A minibinder against a C-type lectin domain-containing protein

The target is a C-type lectin domain-containing protein from Cypriniformes.

Target sequence: MAMLRGFLLLFIIFSMGNAGADLAKTCPVGWTNFGFRCYKFISQPANWITAERNCQSLGANLASVRNKLEKNFLLSLLPSSSTRSWVGAHDGVQDGQWMWSDGTAFLYTNWCPGEPNNSQTENCLEINFSPNRCWNNAPCSILKSSLCVKDLCSHPAPQLL

Starting binder: HMSIEEILLRMMNMLKPMYETLIKIMNENDDDDDDDDEEELEKMLMMIIKLEEILSTMLQQLQ

Structure prediction before any mutation:
Amino acid sequence: MAMLRGFLLLFIIFSMGNAGADLAKTCPVGWTNFGFRCYKFISQPANWITAERNCQSLGANLASVRNKLEKNFLLSLLPSSSTRSWVGAHDGVQDGQWMWSDGTAFLYTNWCPGEPNNSQTENCLEINFSPNRCWNNAPCSILKSSLCVKDLCSHPAPQLL
Amino acid sequence: HMSIEEILLRMMNMLKPMYETLIKIMNENDDDDDDDDEEELEKMLMMIIKLEEILSTMLQQLQ
């Protein structure tokens, strides 16, 4: 197993090419880098659709969560263990069929025990639900803070003239 | 000759697809009986995250 990790690193170094020239080097001011993506906490409360549109106006989407590492990182961006926030999942098109607004496959889950419930009326996903800081489905009309995400490479470098 | 910045950016661009591929592998195989493989995949994921943090910090110090 240690050999596999060493081989992967050497393979990366060996396979160096010019792909990805013109990619942004760092996240913009006010955004935090994690796992090749930039994240931003938006404290202004909004309903789910307004929160998604706000992220889109910043070149982003409401955050998707793909593994336990990303889940823990998103929780670290929240100001407290009581700050419930919108992320990008909903089942508003078809009840029980959850989707991420950024197009990520909905595979990793962190539902609180007994969730999702009341599925016909609660179609949006909030994180940091008490006391386990897990996921809950909630009415999309509720005003909450939110988390935006965008790819690190979504901002091309300045053009040469 | 490549600058240090160009080298770091190329490493970042190669690590990103590896991170995303590992995520897919872990998520598509979560019902697998090989718990040892999942632990090793998670360790690889953590290593890639640490490398990305180091590279990002070095890039930030350059500009």
């Amino acid at each position: 197993m240690a050999m596999l990790r060493g081989f992967l690193l050497l393979f990366i170094i060996f396979s160096m090419g010019n792909a990805g020239a013109d990619l942004a080097k760092t996240c913009p001011v006010g955004w935090t880098n994690f796992g090749f993506r930039c994240y931003k906490f938006i404290s202004q409360p909004a309903n789910w659709i307004t929160a998604e549109r706000n992220c889109q106006s910043l070149g982003a989407n409401l955050a998707s969560v793909r593994n336990k590492l990303e889940k823990n990182f998103l929780l670290s961006l929240l100001p407290s263990s009581s700050t419930r926030s919108w992320v990008g999942a909903h089942d508003g098109v078809q009840d029980g069929q959850w989707m991420w607004s950024d197009g990520t496959a909905f595979l990793y889950t962190n539902w609180c025990p007994g969730e999702p419930n009341n599925s016909q009326t609660e179609n949006c996903l909030e994180i940091n639900f008490s006391p386990n800081r897990c996921w809950n489905n909630a009415p999309c009309s509720i005003l909450k803070s939110s988390l935006c995400v965008k790819d690190l490479c979504s901002h091309p470098a300045p053009q040469l003239l | 000759h490549m600058s240090i910045e160009e080298i770091l950016l190329r490493m970042m661009n190669m690590l990103k697809p590896m991170y995303e591929t590992l995520i897919k592998i872990m998520n598509e195989n979560d019902d697998d009986d090989d718990d040892d493989d999942e632990e090793e995949l998670e360790k690889m994921l953590m290593m890639i995250i640490k490398l990305e943090e180091i590279l990002s910090t070095m890039l930030q110090q350059l500009q």

Every binding outcome here is computed from a predicted structure, and nothing is measured.

Trial 1 makes the binder mutation N27H, and predicted binding is essentially unchanged. N27, on helix 1, hydrogen-bonds to the backbone of target R66 and rests against target L107. Histidine keeps only the leucine contact, which suggests that the hydrogen bond is dispensable. The starting design remains the incumbent, the best design so far and the basis for the next trial.

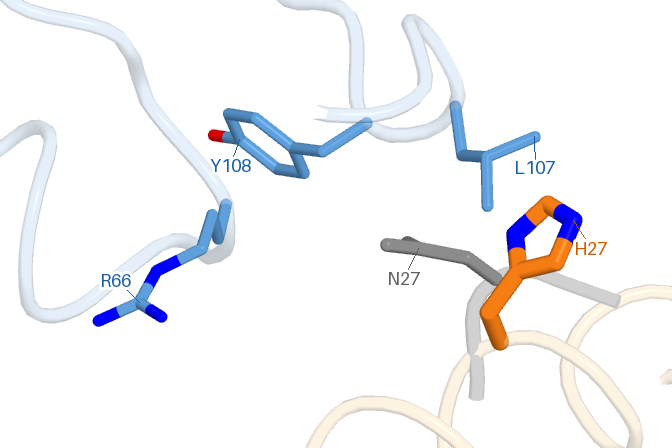
N27H beside target R66, L107 and Y108, with the old side chain gray, the new one orange and target residues blue. Only one of the repeated predictions is pictured each time, with dashes for its possible hydrogen bonds; the text follows the consensus of the predictions, so the two can differ.

Trial 2, Y19K+E20Q+E40S+I49H, ranks far worse. In the incumbent, Y19 lies against target G35 and F36 and hydrogen-bonds to target N67 and E70, while E20 grazes target R66. On helix 2, E40 forms a salt bridge with target R5, and I49 meets target F34. The variant cannot be placed reliably on the target. Exchanging an aromatic ring and an aliphatic side chain for more polar groups plausibly hurts, but no single mutation can be blamed.

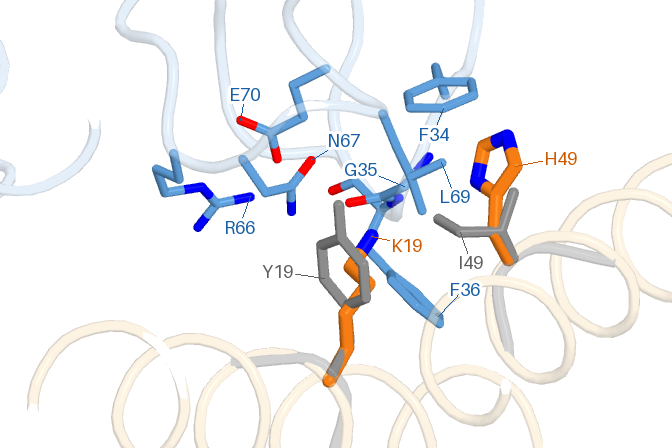
Y19K and I49H, overlaid on the incumbent's pose near target F34, G35, F36, N67 and E70.

With L45M in trial 3, the modelled interface improves. Leucine and methionine at this helix 2 position both make only glancing contact with target N67 and L69. The difference appears at binder E52, which now lies against target G35 and hydrogen-bonds to the backbone of target G35 and F36. The flexible, unbranched methionine may let the helix settle closer to that loop. This variant becomes the incumbent.

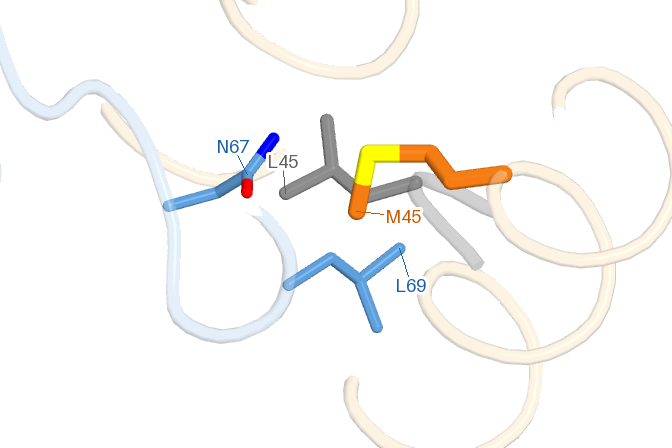
L45M beside target N67 and L69.

Trial 4 adds R10M+M14I+E28Y+S56V, and the binder is predicted to bind more tightly. Y28, on helix 1, reaches target L107, whereas glutamate had no lasting contact. The other mutations give up interactions: position 10 leaves target A19, position 14 loosens its contact with target M16, and position 56 loses a hydrogen bond to target N33. An aromatic ring against leucine is a plausible source of the gain, though its effect is not isolated. All four mutations are carried forward.

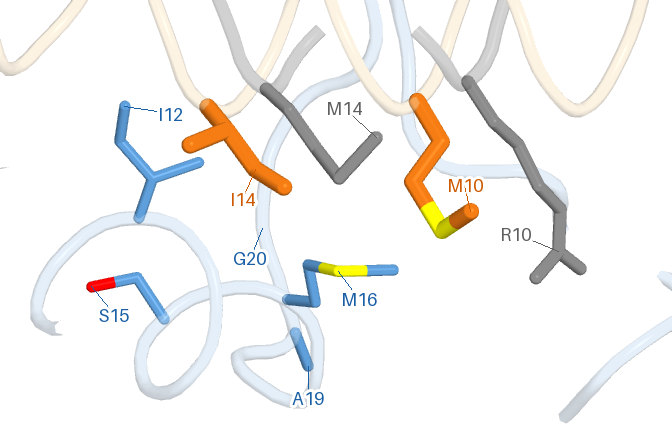
M14I and R10M with target I12, S15, M16, A19 and G20.

In trial 5, M12L+K16E+Y19H+M45F, predicted binding is greatly reduced. Binder M12, K16 and Y19 follow one face of helix 1, and all touch target F36 in the incumbent. The mutations alter that face and also put a rigid ring at position 45, near target N67 and L69. No dependable pose emerges, so disruption around F36 is only an inference.

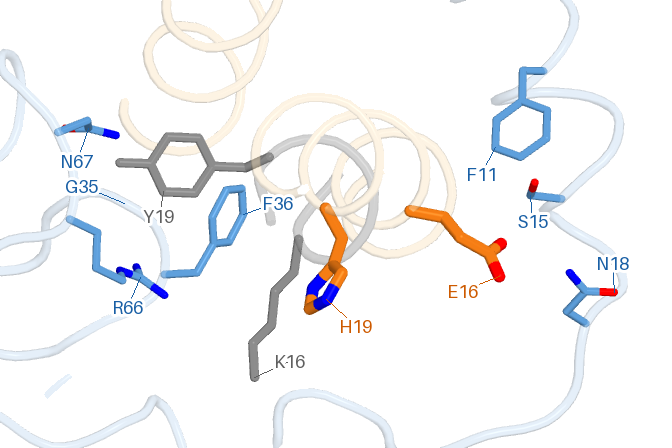
Y19H and K16E, overlaid on the incumbent's pose near target G35, F36, R66 and N67.

Trial 6, I14M+I23V+D37L+E40R, ranks worse. Position 14 remains marginal, V23 still meets target R66, and position 37 loses a faint contact with target M1. Reversing the charge at position 40 removes its contact with target M1 and its salt bridge to target R5. The binder also shifts, bringing M45 against target L69 and breaking the hydrogen bond from Y19 to target E70. Either lost polar interaction could contribute.

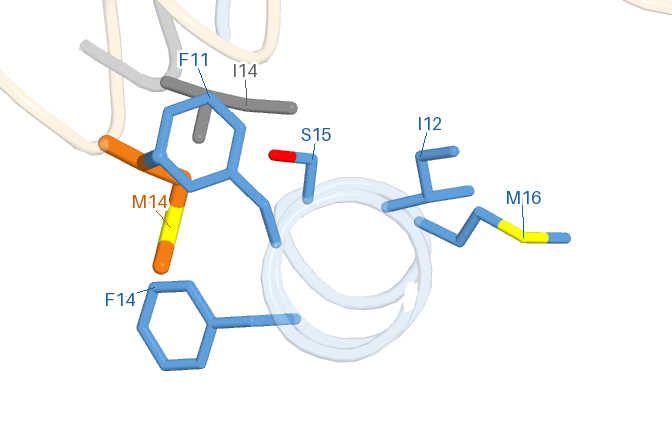
I14M among target F11, I12, F14, S15 and M16.

Trial 7 makes Y19H alone, and the binder is predicted to bind far more weakly. The model no longer places it with any certainty. Histidine is shorter and more polar than tyrosine, and probably cannot cover target G35 and F36 while also reaching target N67 and E70. This mutation is enough to explain a decline like that in trial 5, although its companions there need not be harmless.

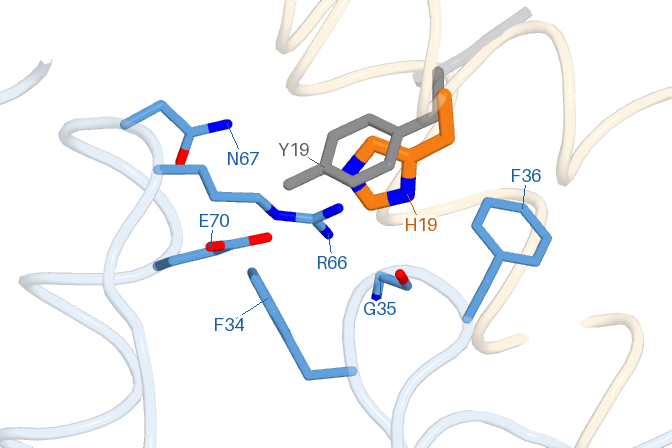
Y19H, overlaid on the incumbent's pose near target G35, F36, N67 and E70.

I4E, in trial 8, leaves predicted binding about the same. Neither side chain engages the target from this site early in helix 1, which probably explains why a new charge is tolerated. The incumbent keeps I4.

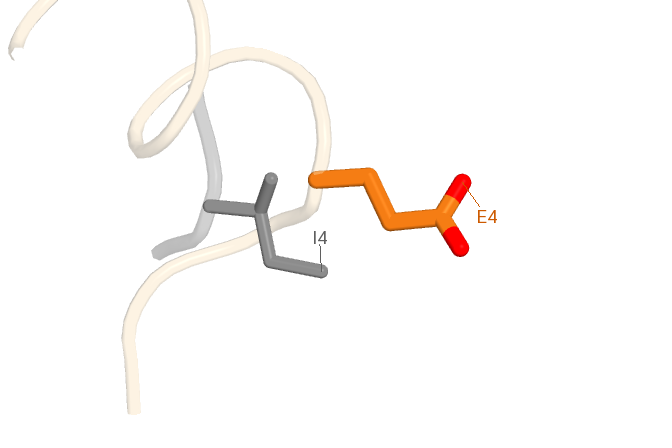
I4E, with no target residue near enough to draw.

Trial 9 combines Y19F+E20R+I23V+I48Y, and the modelled interface deteriorates sharply. Phenylalanine retains a ring at position 19 but lacks the hydroxyl for hydrogen bonding to target N67 and E70. I48Y adds bulk where isoleucine fits against target F36, while E20R and I23V put a like charge and a smaller side chain beside target R66. With no reliable pose and several suspects, the trial does not establish that the hydroxyl is essential.

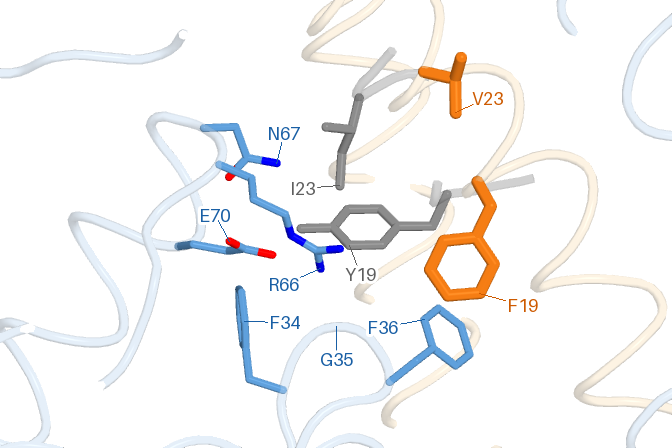
Y19F and I23V, overlaid on the incumbent's pose near target F36, R66, N67 and E70.

Trial 10, L55V, ranks about level with the incumbent and is not retained. The pose shifts, but neither leucine nor valine at this helix 2 position holds a contact with the target, so the smaller side chain appears to cost little.

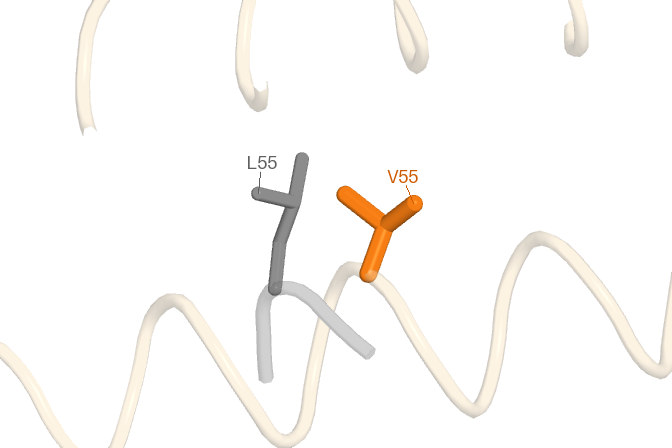
L55V, with no target residue within drawing range.

Predicted binding for M10L+L15M+K16R+Q63M, in trial 11, is reduced. Positions 15 and 16 still touch target F36, and R16 even gains a salt bridge to target D151 and a hydrogen bond to the backbone of target L152. Position 10 stays out of contact, and position 63 loses only a slight touch on target T26. These contacts do not explain the decline, but they show that added polar bonds need not improve a design.

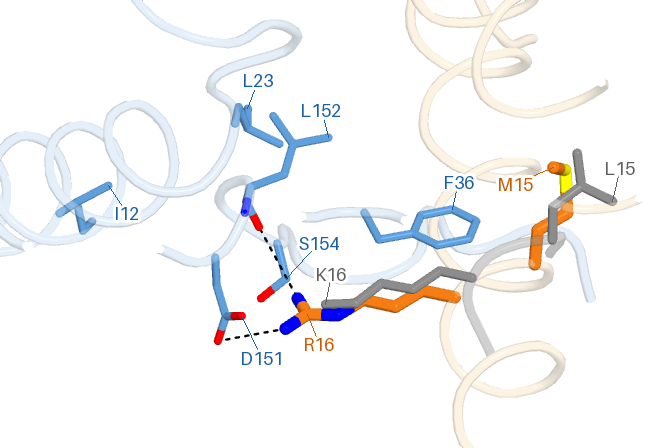
K16R and L15M near target I12, F36, D151 and L152.

Trial 12 introduces M2P, with no appreciable change in predicted binding. Position 2 lies in the loop before helix 1 and makes no persistent target contact in either form. Proline, often disruptive within a helix, is presumably easier to accommodate here. The incumbent stands.

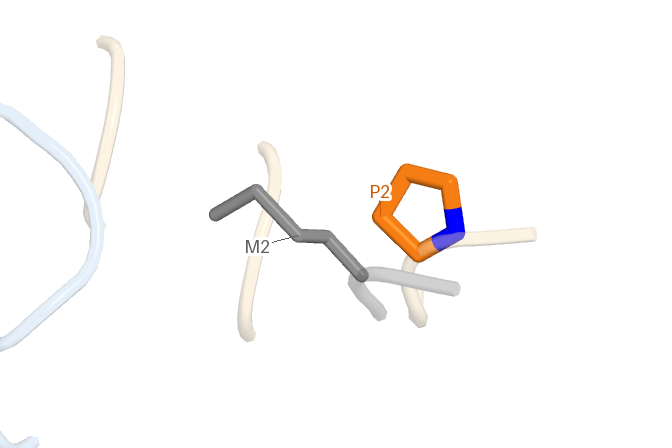
M2P, with no target residue close enough to appear.

In trial 13, N13S ranks about the same. Asparagine on helix 1 only brushes target D22 and L23, and the shorter serine loses those contacts. The pose shifts and binder E5 gains a salt bridge to target K25, but there is no net advantage and N13 stays.

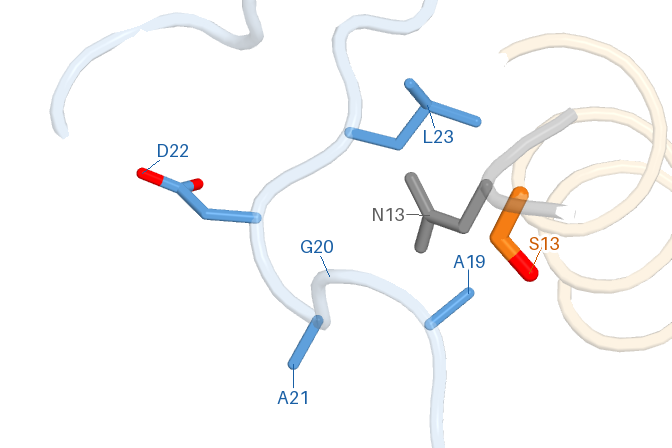
N13S beside the target stretch from A19 to L23.

Trial 14 makes E52Q, and predicted binding is effectively unchanged. Glutamine keeps the hydrogen bond to target N33 and the contact with target F36, but loses the packing against G35 and the backbone hydrogen bonds that appeared in trial 3. Neither those bonds nor the negative charge seems necessary, which cautions against crediting them for the benefit of L45M. The incumbent retains E52.

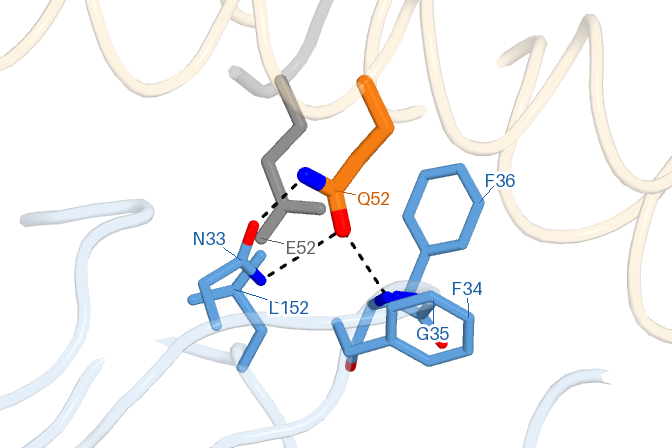
E52Q with target N33, F34, G35, F36 and L152.

The variant in trial 15, I14M+N27H+E40R+T57E, is predicted to bind more weakly. Position 14 loses its light contacts with target I12, S15 and M16. H27 keeps target L107 but drops the hydrogen bond to target R66, R40 disengages from target M1 and R5, and position 57 remains out of contact. N27H alone was neutral in the starting design, so suspicion falls on I14M and E40R, which also occur together in trial 6. Their effects cannot be separated.

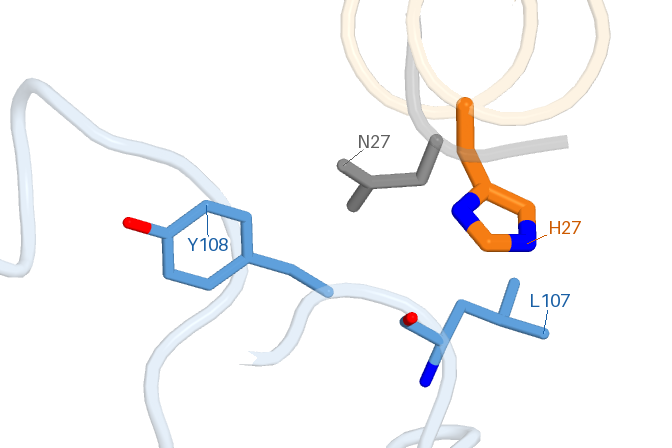
N27H near target L107 and Y108, with the incumbent superimposed on the variant's pose.

Trial 17 and trial 15 are separated by Q60K, trial 16, which ranks about the same as the incumbent. Lysine, late in helix 2, lies more fully against target T26 than glutamine does. Elsewhere binder T21 gains contact with target F7 and F11, and binder I25 with target F7. The extra packing brings no evident benefit, and the mutation is not kept.

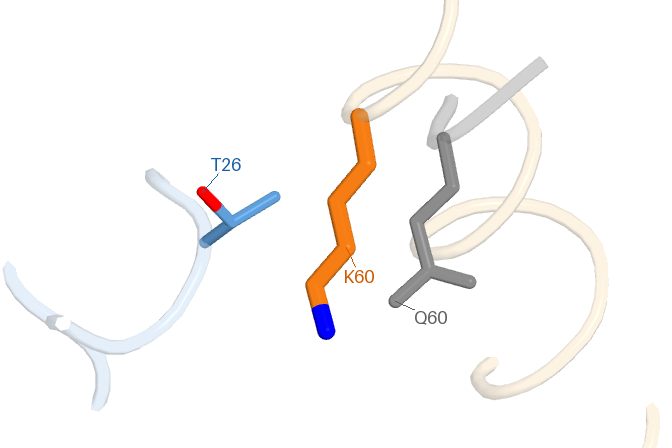
Q60K beside target T26.

With N27L+E42K+E52D+V56E in trial 17, predicted binding is severely reduced, and no trustworthy pose remains. Leucine cannot make the side-chain hydrogen bond of N27 to target R66, and K42 brings positive charge near target K68. D52 shortens the side chain that reaches target N33 and F36, while E56 adds an acid one helical turn away, near target T26 and N33. Given the tolerance for E52Q, length may matter more than charge at position 52, but this combination cannot prove it.

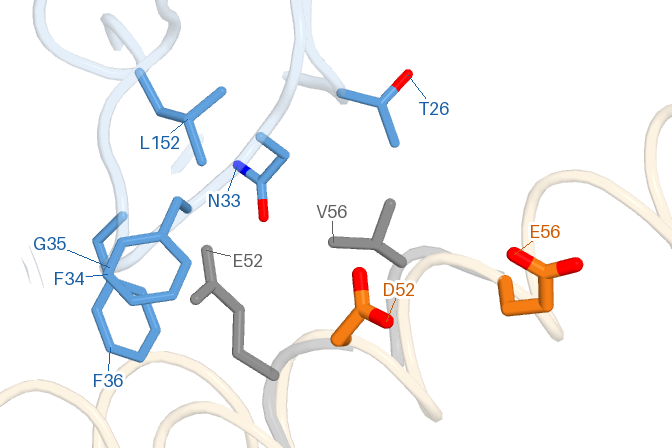
E52D and V56E, overlaid on the incumbent's pose near target T26, N33, G35 and F36.

Trial 18, N13S+I14M+N27R+I48V, ranks far worse. In a shifted pose, S13 meets target L23, R27 meets target L107 and V48 still touches target F36. Position 14 loses contact, and the hydrogen bond to target R66 disappears. These modest differences do not account for so large a drop. Valine may fill the space beside F36 less well, or arginine may be poorly suited to the neighbourhood of R66.

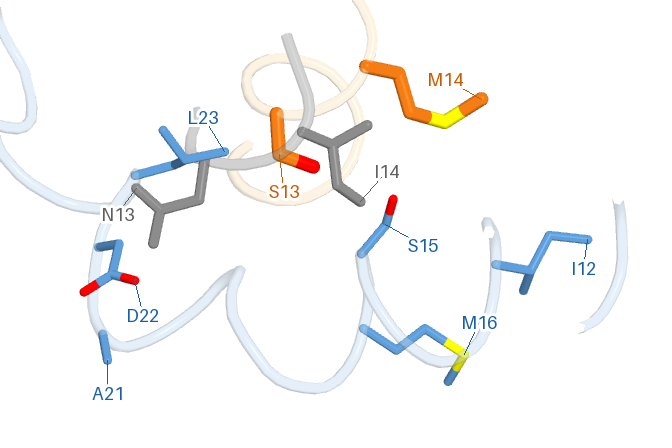
N13S and I14M near target I12, S15, M16, D22 and L23.

Trial 19 makes E40Q, and the modelled interface is about as favorable as before. Glutamine loses both the contact with target M1 and the salt bridge to target R5, so those losses alone are unlikely to explain trials 6 and 15. Repulsion between an introduced arginine and target R5 remains possible there, as does harm from the accompanying mutations. The incumbent keeps E40.

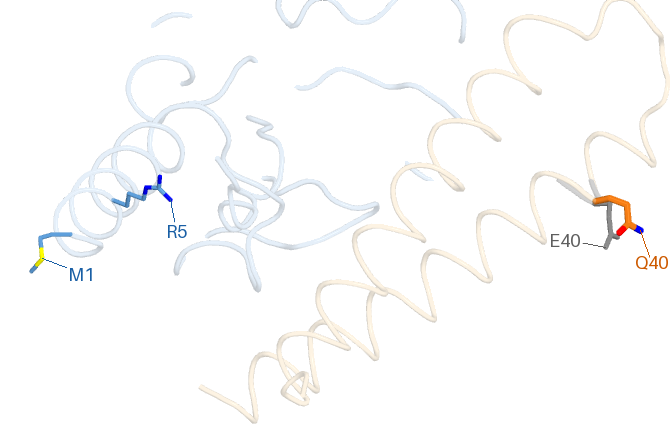
E40Q beside target M1 and R5.

The best design overall is the incumbent established in trial 4, carrying R10M+M14I+E28Y+L45M+S56V. It ranks far better than the starting design, and its interface is predicted with confidence.

Final binder: HMSIEEILLMMMNILKPMYETLIKIMNYNDDDDDDDDEEELEKMMMMIIKLEEILVTMLQQLQ

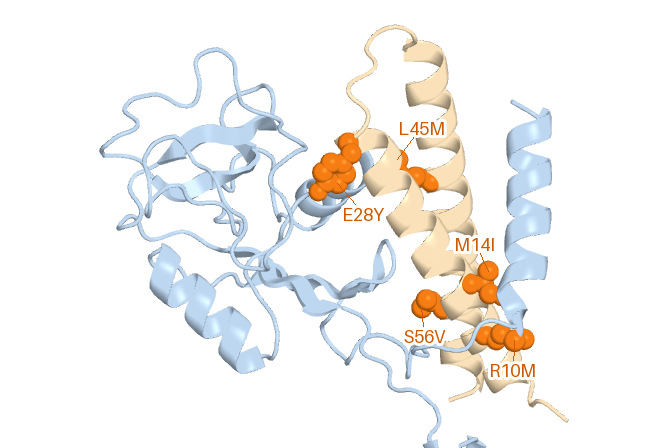
The final complex, with the target pale blue, the binder pale orange and side chains that differ from the start as orange spheres.

The predictions favor a binder that surrounds target F36 with nonpolar surface from both helices. Binder M12, L15, K16, Y19, I48 and E52 all meet that residue, and I49 covers neighbouring target F34. The clearest preference is for tyrosine at position 19, which combines ring packing with hydrogen bonds to target N67 and E70. Every variant that replaces it ranks far worse, though only histidine is tested alone. Isoleucine is the safer choice at position 48, where larger and smaller replacements both appear in much poorer combinations. Position 52 accepts glutamate or glutamine, each long enough to reach target N33.

Around this core, the predictions favor methionine over leucine at position 45 and, as a group, M10, I14, Y28 and V56, with Y28 resting against target L107. They tolerate the single mutations tried at binder positions 2, 4, 13, 27, 40, 55 and 60, even when a hydrogen bond or salt bridge is lost. On the weaker evidence of combined mutations, they argue against restoring methionine at position 14, shortening position 52, placing positive charge opposite target R5, R66 or K68, and reshaping the side chains that enclose target F36.